Q: The target is ATP synthase subunit delta from Helicobacter: MIELVAKKYAKALQDSFEAQDLEQVVQTLEGLVAFYENAEFVEIIQSPYYPSSFKEELLTSVLAEQDSKVRNLIRLLATHKRLGLLPHIYQDLLSWIQEKKSIYRGVLYANQEVSLEQLKHLEQEVSARLEVGLSLKVFVDEEMEGIKLDIPGLGLEIAFYRDSFFAQLKHHIMEAV

The starting minibinder is: SRIARLLRQIRRTRNILDAIRKHIPTAERRERALRGSDDPRARYVRRALRILRRAQQQFKRRLQRLIRELARELRRAA

Computed backbone of the complex, before any changes:
Amino acid sequence: MIELVAKKYAKALQDSFEAQDLEQVVQTLEGLVAFYENAEFVEIIQSPYYPSSFKEELLTSVLAEQDSKVRNLIRLLATHKRLGLLPHIYQDLLSWIQEKKSIYRGVLYANQEVSLEQLKHLEQEVSARLEVGLSLKVFVDEEMEGIKLDIPGLGLEIAFYRDSFFAQLKHHIMEAV
Amino acid sequence: SRIARLLRQIRRTRNILDAIRKHIPTAERRERALRGSDDPRARYVRRALRILRRAQQQFKRRLQRLIRELARELRRAA
């Protein structure tokens, strides 16, 4: 029920604005969706005690002047008492934008030469496993202990070397954070 | 698959953190601009900032957990 109404809002936005504009809308919404992870905020949104203008201002107070599309969306949702839809609308827009992306770029740091055939095979295996398109470039550094895969678009850095060393390093790094 | 799910969650979490990093300075500038006036919106901005800063810490912890889970799954696959 809520998901169907949110899809109608998302569809209207997709039909009204260029993809570039919607990418910026999605980026702005990502921070606002974090409010919905806060119990105090959720209590405010759900309570009839607070006026719609207060709920609207709480979300729009962090928006820059150029975020007019998001400000207008929030005002519309507040007017119709549908601010609960914002995370759902965000998810629908995010899914739509992700369908338009094709290939992530990454770097394979290796301690020895990697043939084009080996690189292509690795691309295919990792791509199938991650269920995304992947294009890798190789950087050879003979000083490295093993290999490292870095995919910035996914925020992912993976080191493959001897299991005991990797496990120990990962364990100590995670404890320090 | 489990790995695909973790990658989607990690990407979403990182994007949320990047967005929070942009919103906080904007809200801080607005709070400073309202501080010298009797505008009641100053209180709304301060509350929003408190929520954003708490969310930032919560999402940082979530990201660390998801990365550890992904590392375990990738090691099992190797």

Where do they meet?

A: Two binder helices lie against a mostly helical site, where the target's nonpolar Ala34, Phe35, Leu58 and Val62 are bordered by acidic Glu37, Glu40 and Glu57. All structures and binding changes here are computed, and none is confirmed by measurement.

Q: Call the best design so far the template. The first step is I20A+L52R+Q64R. Binder Ile20 rests on target Ala34, Leu52 on target Phe35 and Val62, and Gln64 grazes target Val177. Would this swap improve our hit?

A: No, it is a predicted setback, and the template stays. No reliable pose emerges. Arginine may suit the nonpolar surroundings of binder position 52 poorly, but that mutation is not isolated.

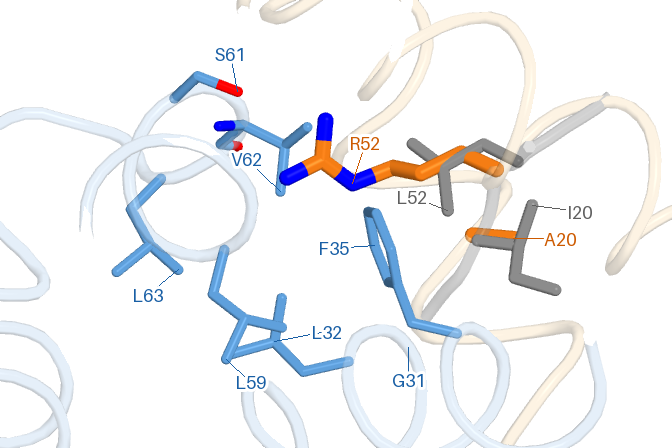
L52R and I20A overlaid on the earlier pose near target Phe35 and Val62, with old side chains gray, new ones orange and target residues blue. Each close-up shows one of several predicted models, with close polar atoms joined by dashes; the text goes by what most predictions agree on, which may be fewer bonds.

Q: Binder His23 touches target Gly31 and Val62 and hydrogen-bonds to the target's Thr28 backbone. Binder Tyr44 lies on target Phe54 and Glu57, while Ala55 brushes target Ala34. Is H23L+Y44K+A55Q tolerated without loss of affinity?

A: Yes, predicted affinity even improves greatly, making this the template. Binder Leu23 keeps histidine's packing, Lys44 adds a salt bridge to target Glu57, and Gln55 hydrogen-bonds to target Asn38 and the Ala34 backbone. Each plausibly matches its surroundings better, though none can be credited alone.

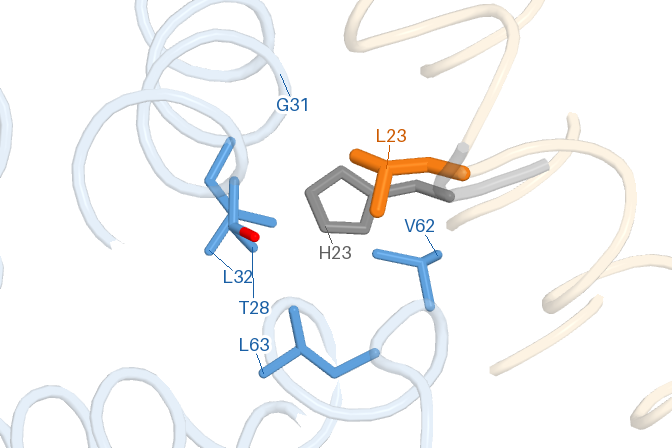
H23L beside target Thr28, Gly31 and Val62.

Q: Binder Val45 sits against target Ser61. Does V45N do anything to binding?

A: Not really; it is predicted to be neutral and is not kept. Asparagine only skims that serine, suggesting the contact contributes little.

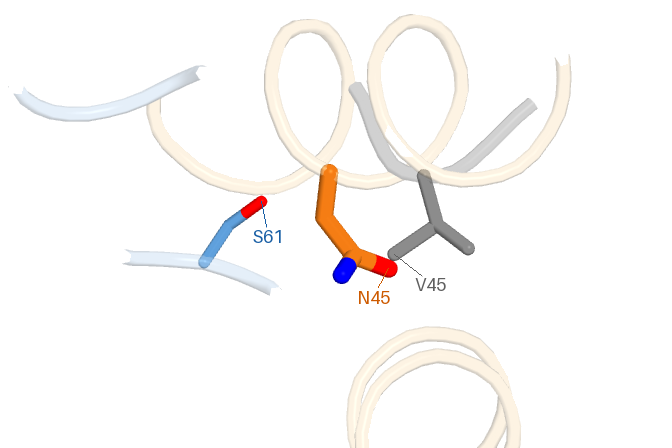
V45N beside target Ser61.

Q: Binder Leu7 contacts target Leu130, and Leu74 meets target Phe160 and Phe165. How does L7R+L74M bind compared with the template?

A: Far more weakly in the prediction, so it is dropped. Both mutations alter nonpolar contacts, but without a dependable pose the cause is unclear.

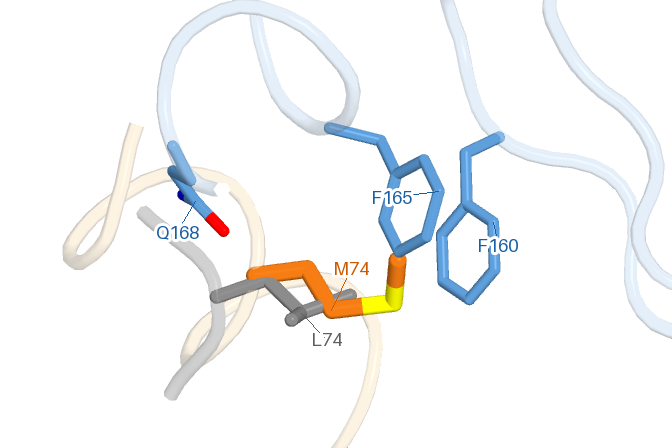
L74M overlaid on the earlier pose near target Phe160 and Phe165.

Q: Binder Asn15 grazes target Glu30, and Leu74 still meets those phenylalanines. If the template acquires N15D+L74R, which way would binding move?

A: Sharply downward, the prediction says, and the template stands. The variant cannot be placed confidently. Aspartate might repel target Glu30, but the mutations' effects cannot be separated here.

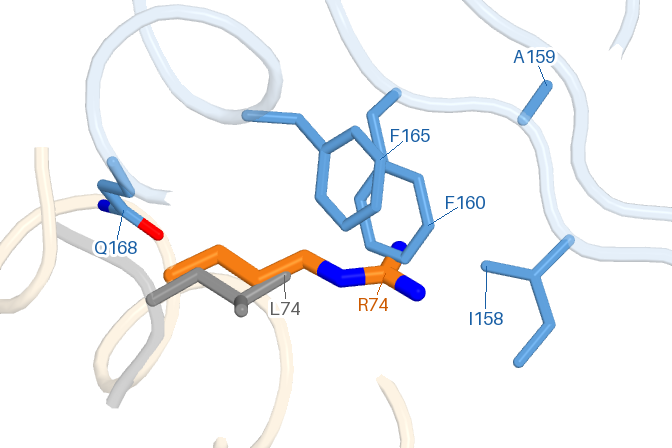
L74R overlaid on the earlier pose near target Ile158, Phe160 and Phe165.

Q: Binder Arg11 leans on target Leu154, and Thr26 on target Ala64. Would switching to R11W+T26N improve our hit?

A: Yes, a predicted improvement, and both carry forward. Binder Trp11 only brushes target Gln98, while Asn26 contacts target Leu63 and Ala64 and hydrogen-bonds to the Val62 backbone. An amide suits exposed backbone, which may explain part of the joint gain.

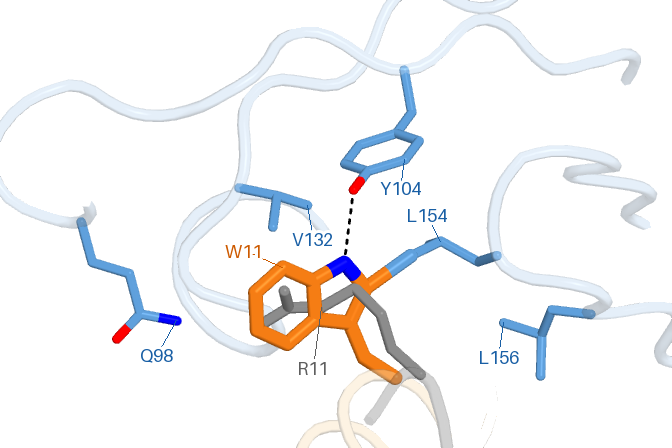
R11W near target Gln98, Tyr104 and Leu154.

Q: Binder Trp11 has that light contact, Arg14 has no steady partner, and Ile51 nestles against target Phe35, Asn38 and Glu40. Is W11L+R14N+I51N tolerated?

A: No, much of the predicted affinity is lost, and the template stays. There is no trustworthy pose. Putting a polar amide against target Phe35 is a plausible cause, though unproven among three mutations.

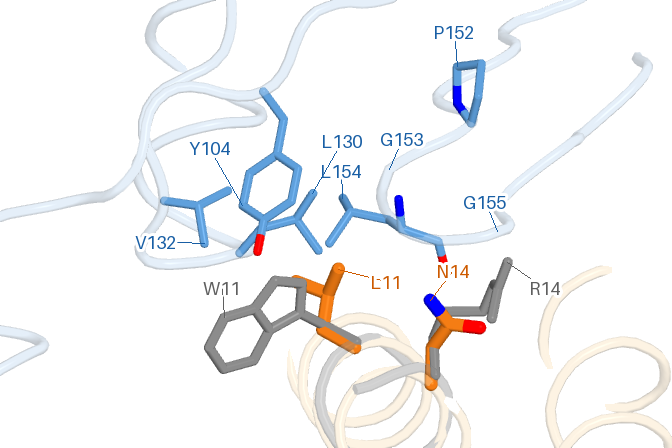
W11L and R14N overlaid on the earlier pose near target Tyr104 and Leu154.

Q: In this template, binder Leu7 and Arg75 have no stable contacts. Does L7W+R75H affect binding at all?

A: Not really; it is computed as neutral and left behind. The pose shifts and binder Trp7 reaches target Leu130, Leu156 and Ile173, so added contacts need not bring a gain.

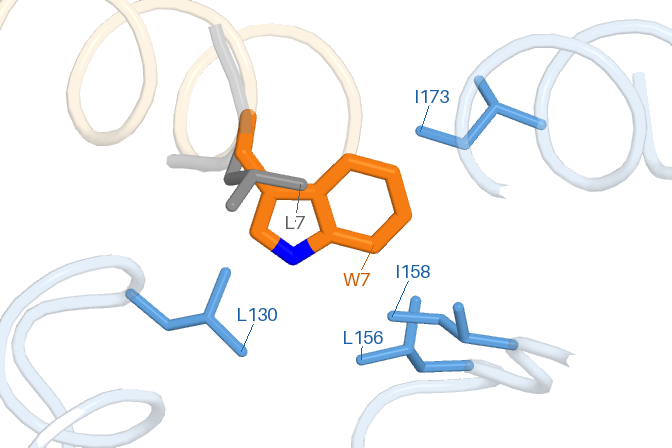
L7W among target Leu130, Leu156 and Ile173.

Q: Binder Arg30 hydrogen-bonds to the backbone of target Thr60, Ser61 and Leu63, while binder Arg8 and Ala78 lack steady partners. How does R8G+R30F+A78K compare with the template?

A: It is predicted to bind far more weakly and is discarded. The binder shifts, and none of the new residues holds a contact. Phenylalanine's ring may fit this polar spot badly, or glycine may loosen the helix.

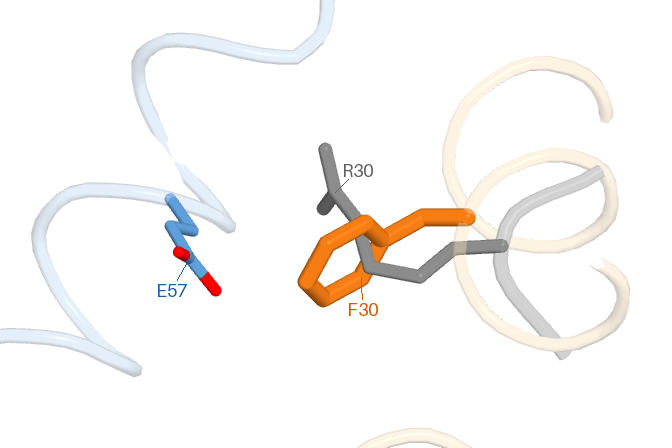
R30F near target Glu57, with the old binder overlaid on the new pose.

Q: Binder Arg41 skims target Glu57, Lys44 forms a salt bridge with it, and binder Leu74 now has no steady contact. Where would R41E+K44R+L74M move binding?

A: Probably nowhere; the prediction is flat and the template unchanged. Binder Arg44 preserves the bridge and the packing on target Phe54, suggesting either positive side chain serves. Binder Met74 reaches target Tyr109, Met144 and Lys148 without evident benefit.

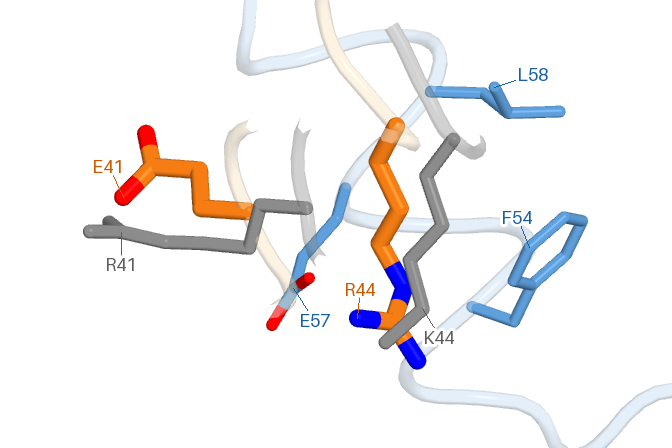
K44R and R41E near target Phe54, Glu57 and Leu58.

Q: Binder Leu74 still lacks a steady partner. Would L74R alone improve our hit?

A: Yes, it is a predicted improvement and joins the template. Arginine finds no stable partner either, so the contacts do not explain the gain. The earlier loss with N15D+L74R may reflect the aspartate or the different template.

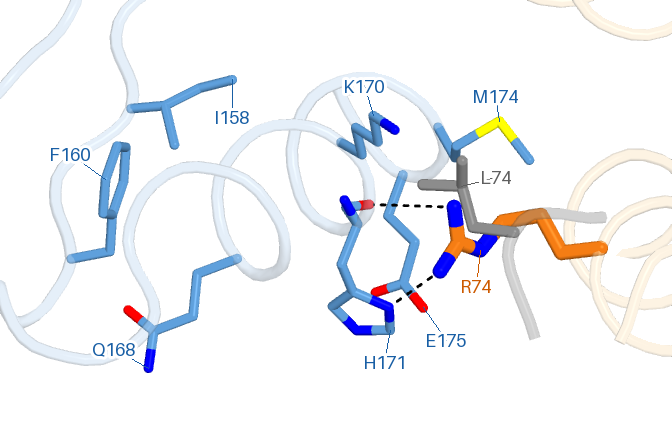
L74R near target Phe160, Met174 and Glu175.

Q: Binder Ala19 rests on target Glu30, and binder Asp38 sits in a loop without lasting contacts. Is A19G+D38G tolerated?

A: Yes, and computed affinity even rises, so both are kept. Binder Gly19 lightly touches target Gln27, Glu30 and Gly31, while binder Gly38 stays unengaged. Binder Leu23 gains target Leu32, and Ala48 regains target Phe35, although binder Arg30 loses backbone hydrogen bonds. A smaller residue 19 may let the helices settle closer, but the loop mutation could also matter.

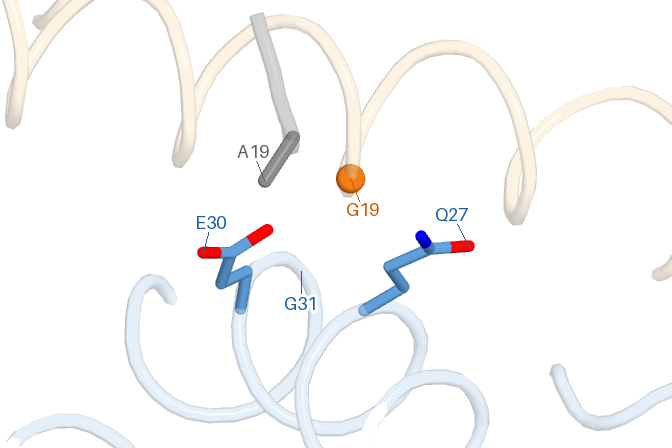
A19G facing target Gln27, Glu30 and Gly31.

Q: Binder Leu23 now fits against target Gly31, Leu32 and Val62. Does L23Y do anything to binding?

A: Yes, it greatly weakens predicted binding, so leucine stays. Tyrosine hydrogen-bonds to the target's Thr28 backbone, but binder Asn26 and Val45 lose packing. Histidine made that bond too, in a lower-ranked design, suggesting that fit matters more here and rings fit less well.

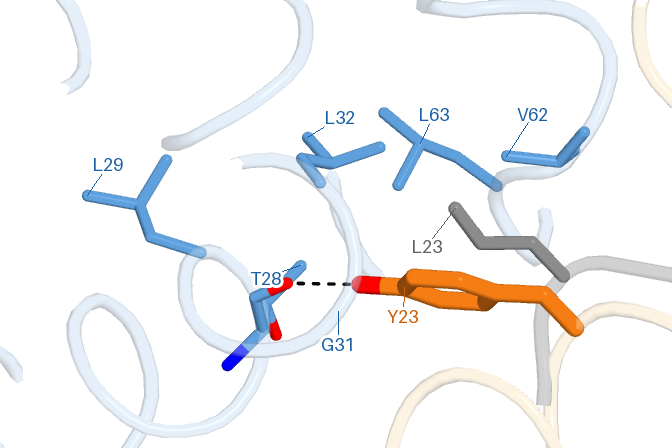
L23Y among target Thr28, Gly31, Leu32 and Val62.

Q: Binder Ala4 grazes target Leu130, Ala48 touches target Phe35 and Leu58, and Phe59 covers target Ala34 and Glu37. How does A4R+A48L+F59Y bind relative to the template?

A: Far more weakly, as modelled, so it is rejected. Binder Arg4 has no steady contact, Tyr59 hydrogen-bonds to target Glu37, and Leu48 reaches target Val62 as binder Leu52 loses it. Leucine may crowd the core, though this step does not isolate it.

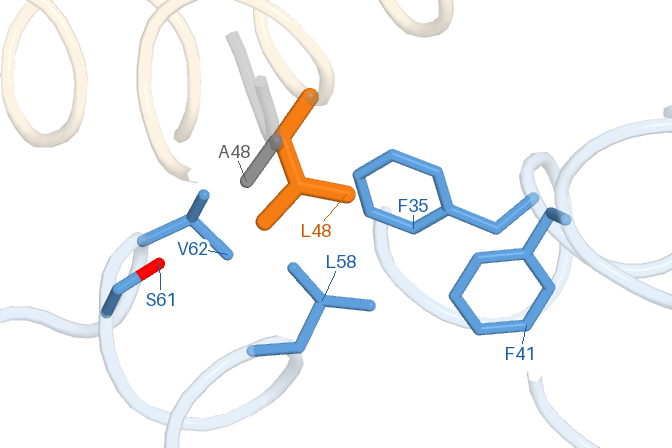
A48L against target Phe35, Leu58 and Val62.

Q: Binder Leu7 skims target Leu130, Leu154 and Gly155, and Arg30 lies on target Ser61. Which way would L7R+R30Q move binding?

A: It is expected to stay flat, and neither is adopted. Binder Arg7 forms a salt bridge with target Asp150, and Gln30 keeps the serine contact. Another long polar residue apparently suffices at binder position 30.

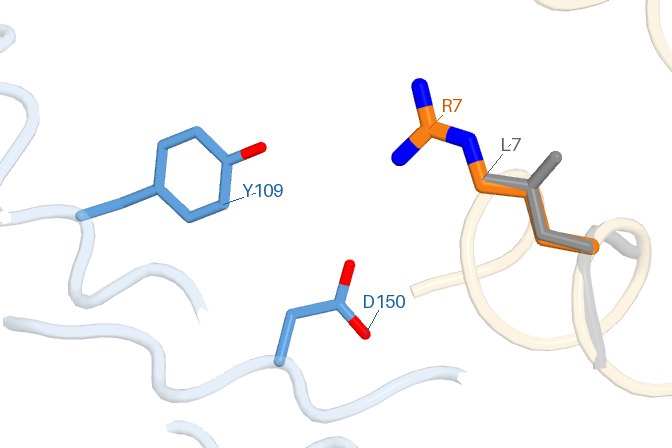
L7R near target Tyr109 and Asp150, with the old binder overlaid on the new pose.

Q: Binder Trp11 now rests against target Gln98 and Tyr104, hydrogen-bonding to the latter, while binder Gln57 has no steady partner. Would W11S+Q57R improve our hit?

A: No, the predicted change is lateral, and the template stays. Neither new residue holds a contact, so the tryptophan's interactions look dispensable.

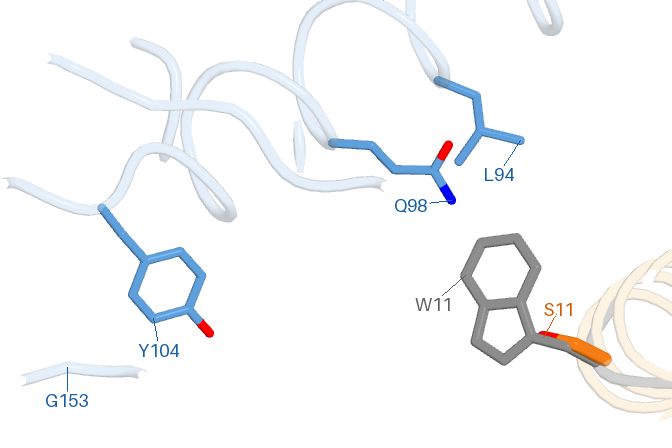
W11S near target Gln98 and Tyr104.

Q: Binder Ile3 makes no lasting contact. Is I3M tolerated?

A: Yes, with predicted affinity unchanged, though it is not carried forward. Methionine is equally unengaged, as fits a position outside the interface.

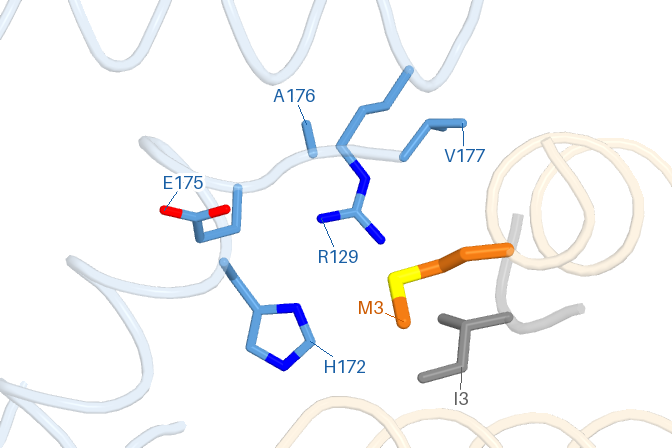
I3M with target Arg129, His172 and Val177.

Q: Binder Gly19 lightly touches target Gln27, Glu30 and Gly31. Does G19T change binding?

A: Yes, it weakens predicted binding, so glycine stays. Threonine meets target Gly31 and hydrogen-bonds to the Gln27 backbone, but binder Ile20, Leu23 and Phe59 lose packing. Its branched side chain may wedge the helices apart.

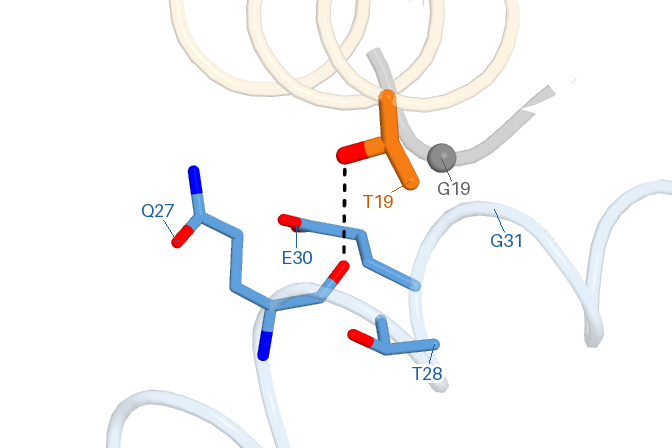
G19T facing target Gln27, Glu30 and Gly31.

Q: Which design comes out best overall?

A: The one carrying R11W+A19G+H23L+T26N+D38G+Y44K+A55Q+L74R. It is predicted to bind far better than the start, with a confidently modelled interface.

Its sequence is: SRIARLLRQIWRTRNILDGIRKLIPNAERRERALRGSGDPRARKVRRALRILRRQQQQFKRRLQRLIRELARERRRAA

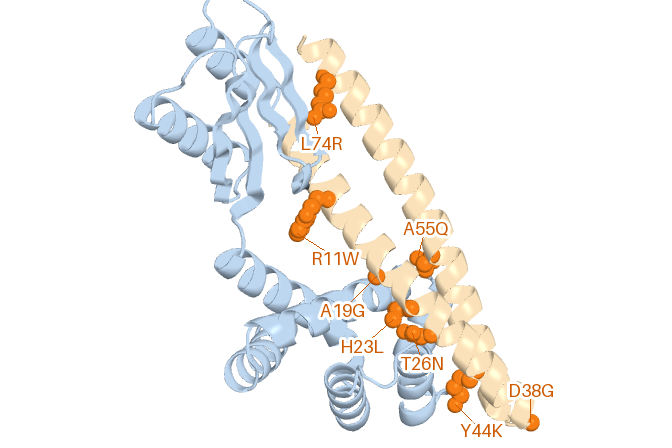
The final complex, with the target pale blue, the binder pale orange and side chains that differ from the start as orange spheres.

Q: What does this target want from a binder?

A: The predictions favor a closely fitted nonpolar core: binder Leu23 against target Gly31, Leu32 and Val62, binder Ala48, Ile51 and Leu52 around target Phe35, and binder Ile20 and Phe59 over target Ala34.

Around that core, they favor positive side chains, with binder Lys44 or arginine facing target Glu57, binder Arg47 and Arg50 facing target Glu40, and binder Arg62 facing target Glu37. Positions 47, 50 and 62 are supported only by modelled contacts. Amides at binder positions 26 and 55 reach the target backbone, though each arrives alongside other mutations. Arginine is favored at binder position 74 for reasons the contacts leave open.

The predictions argue against bulk at binder position 19, where glycine is favored, and against tyrosine at 23. Less certainly, they discourage enlarging 48, placing polar or charged residues at 51 and 52, or using aspartate at 15 or phenylalanine at 30. Above all, they disfavor gaining a hydrogen bond at the expense of the surrounding packing.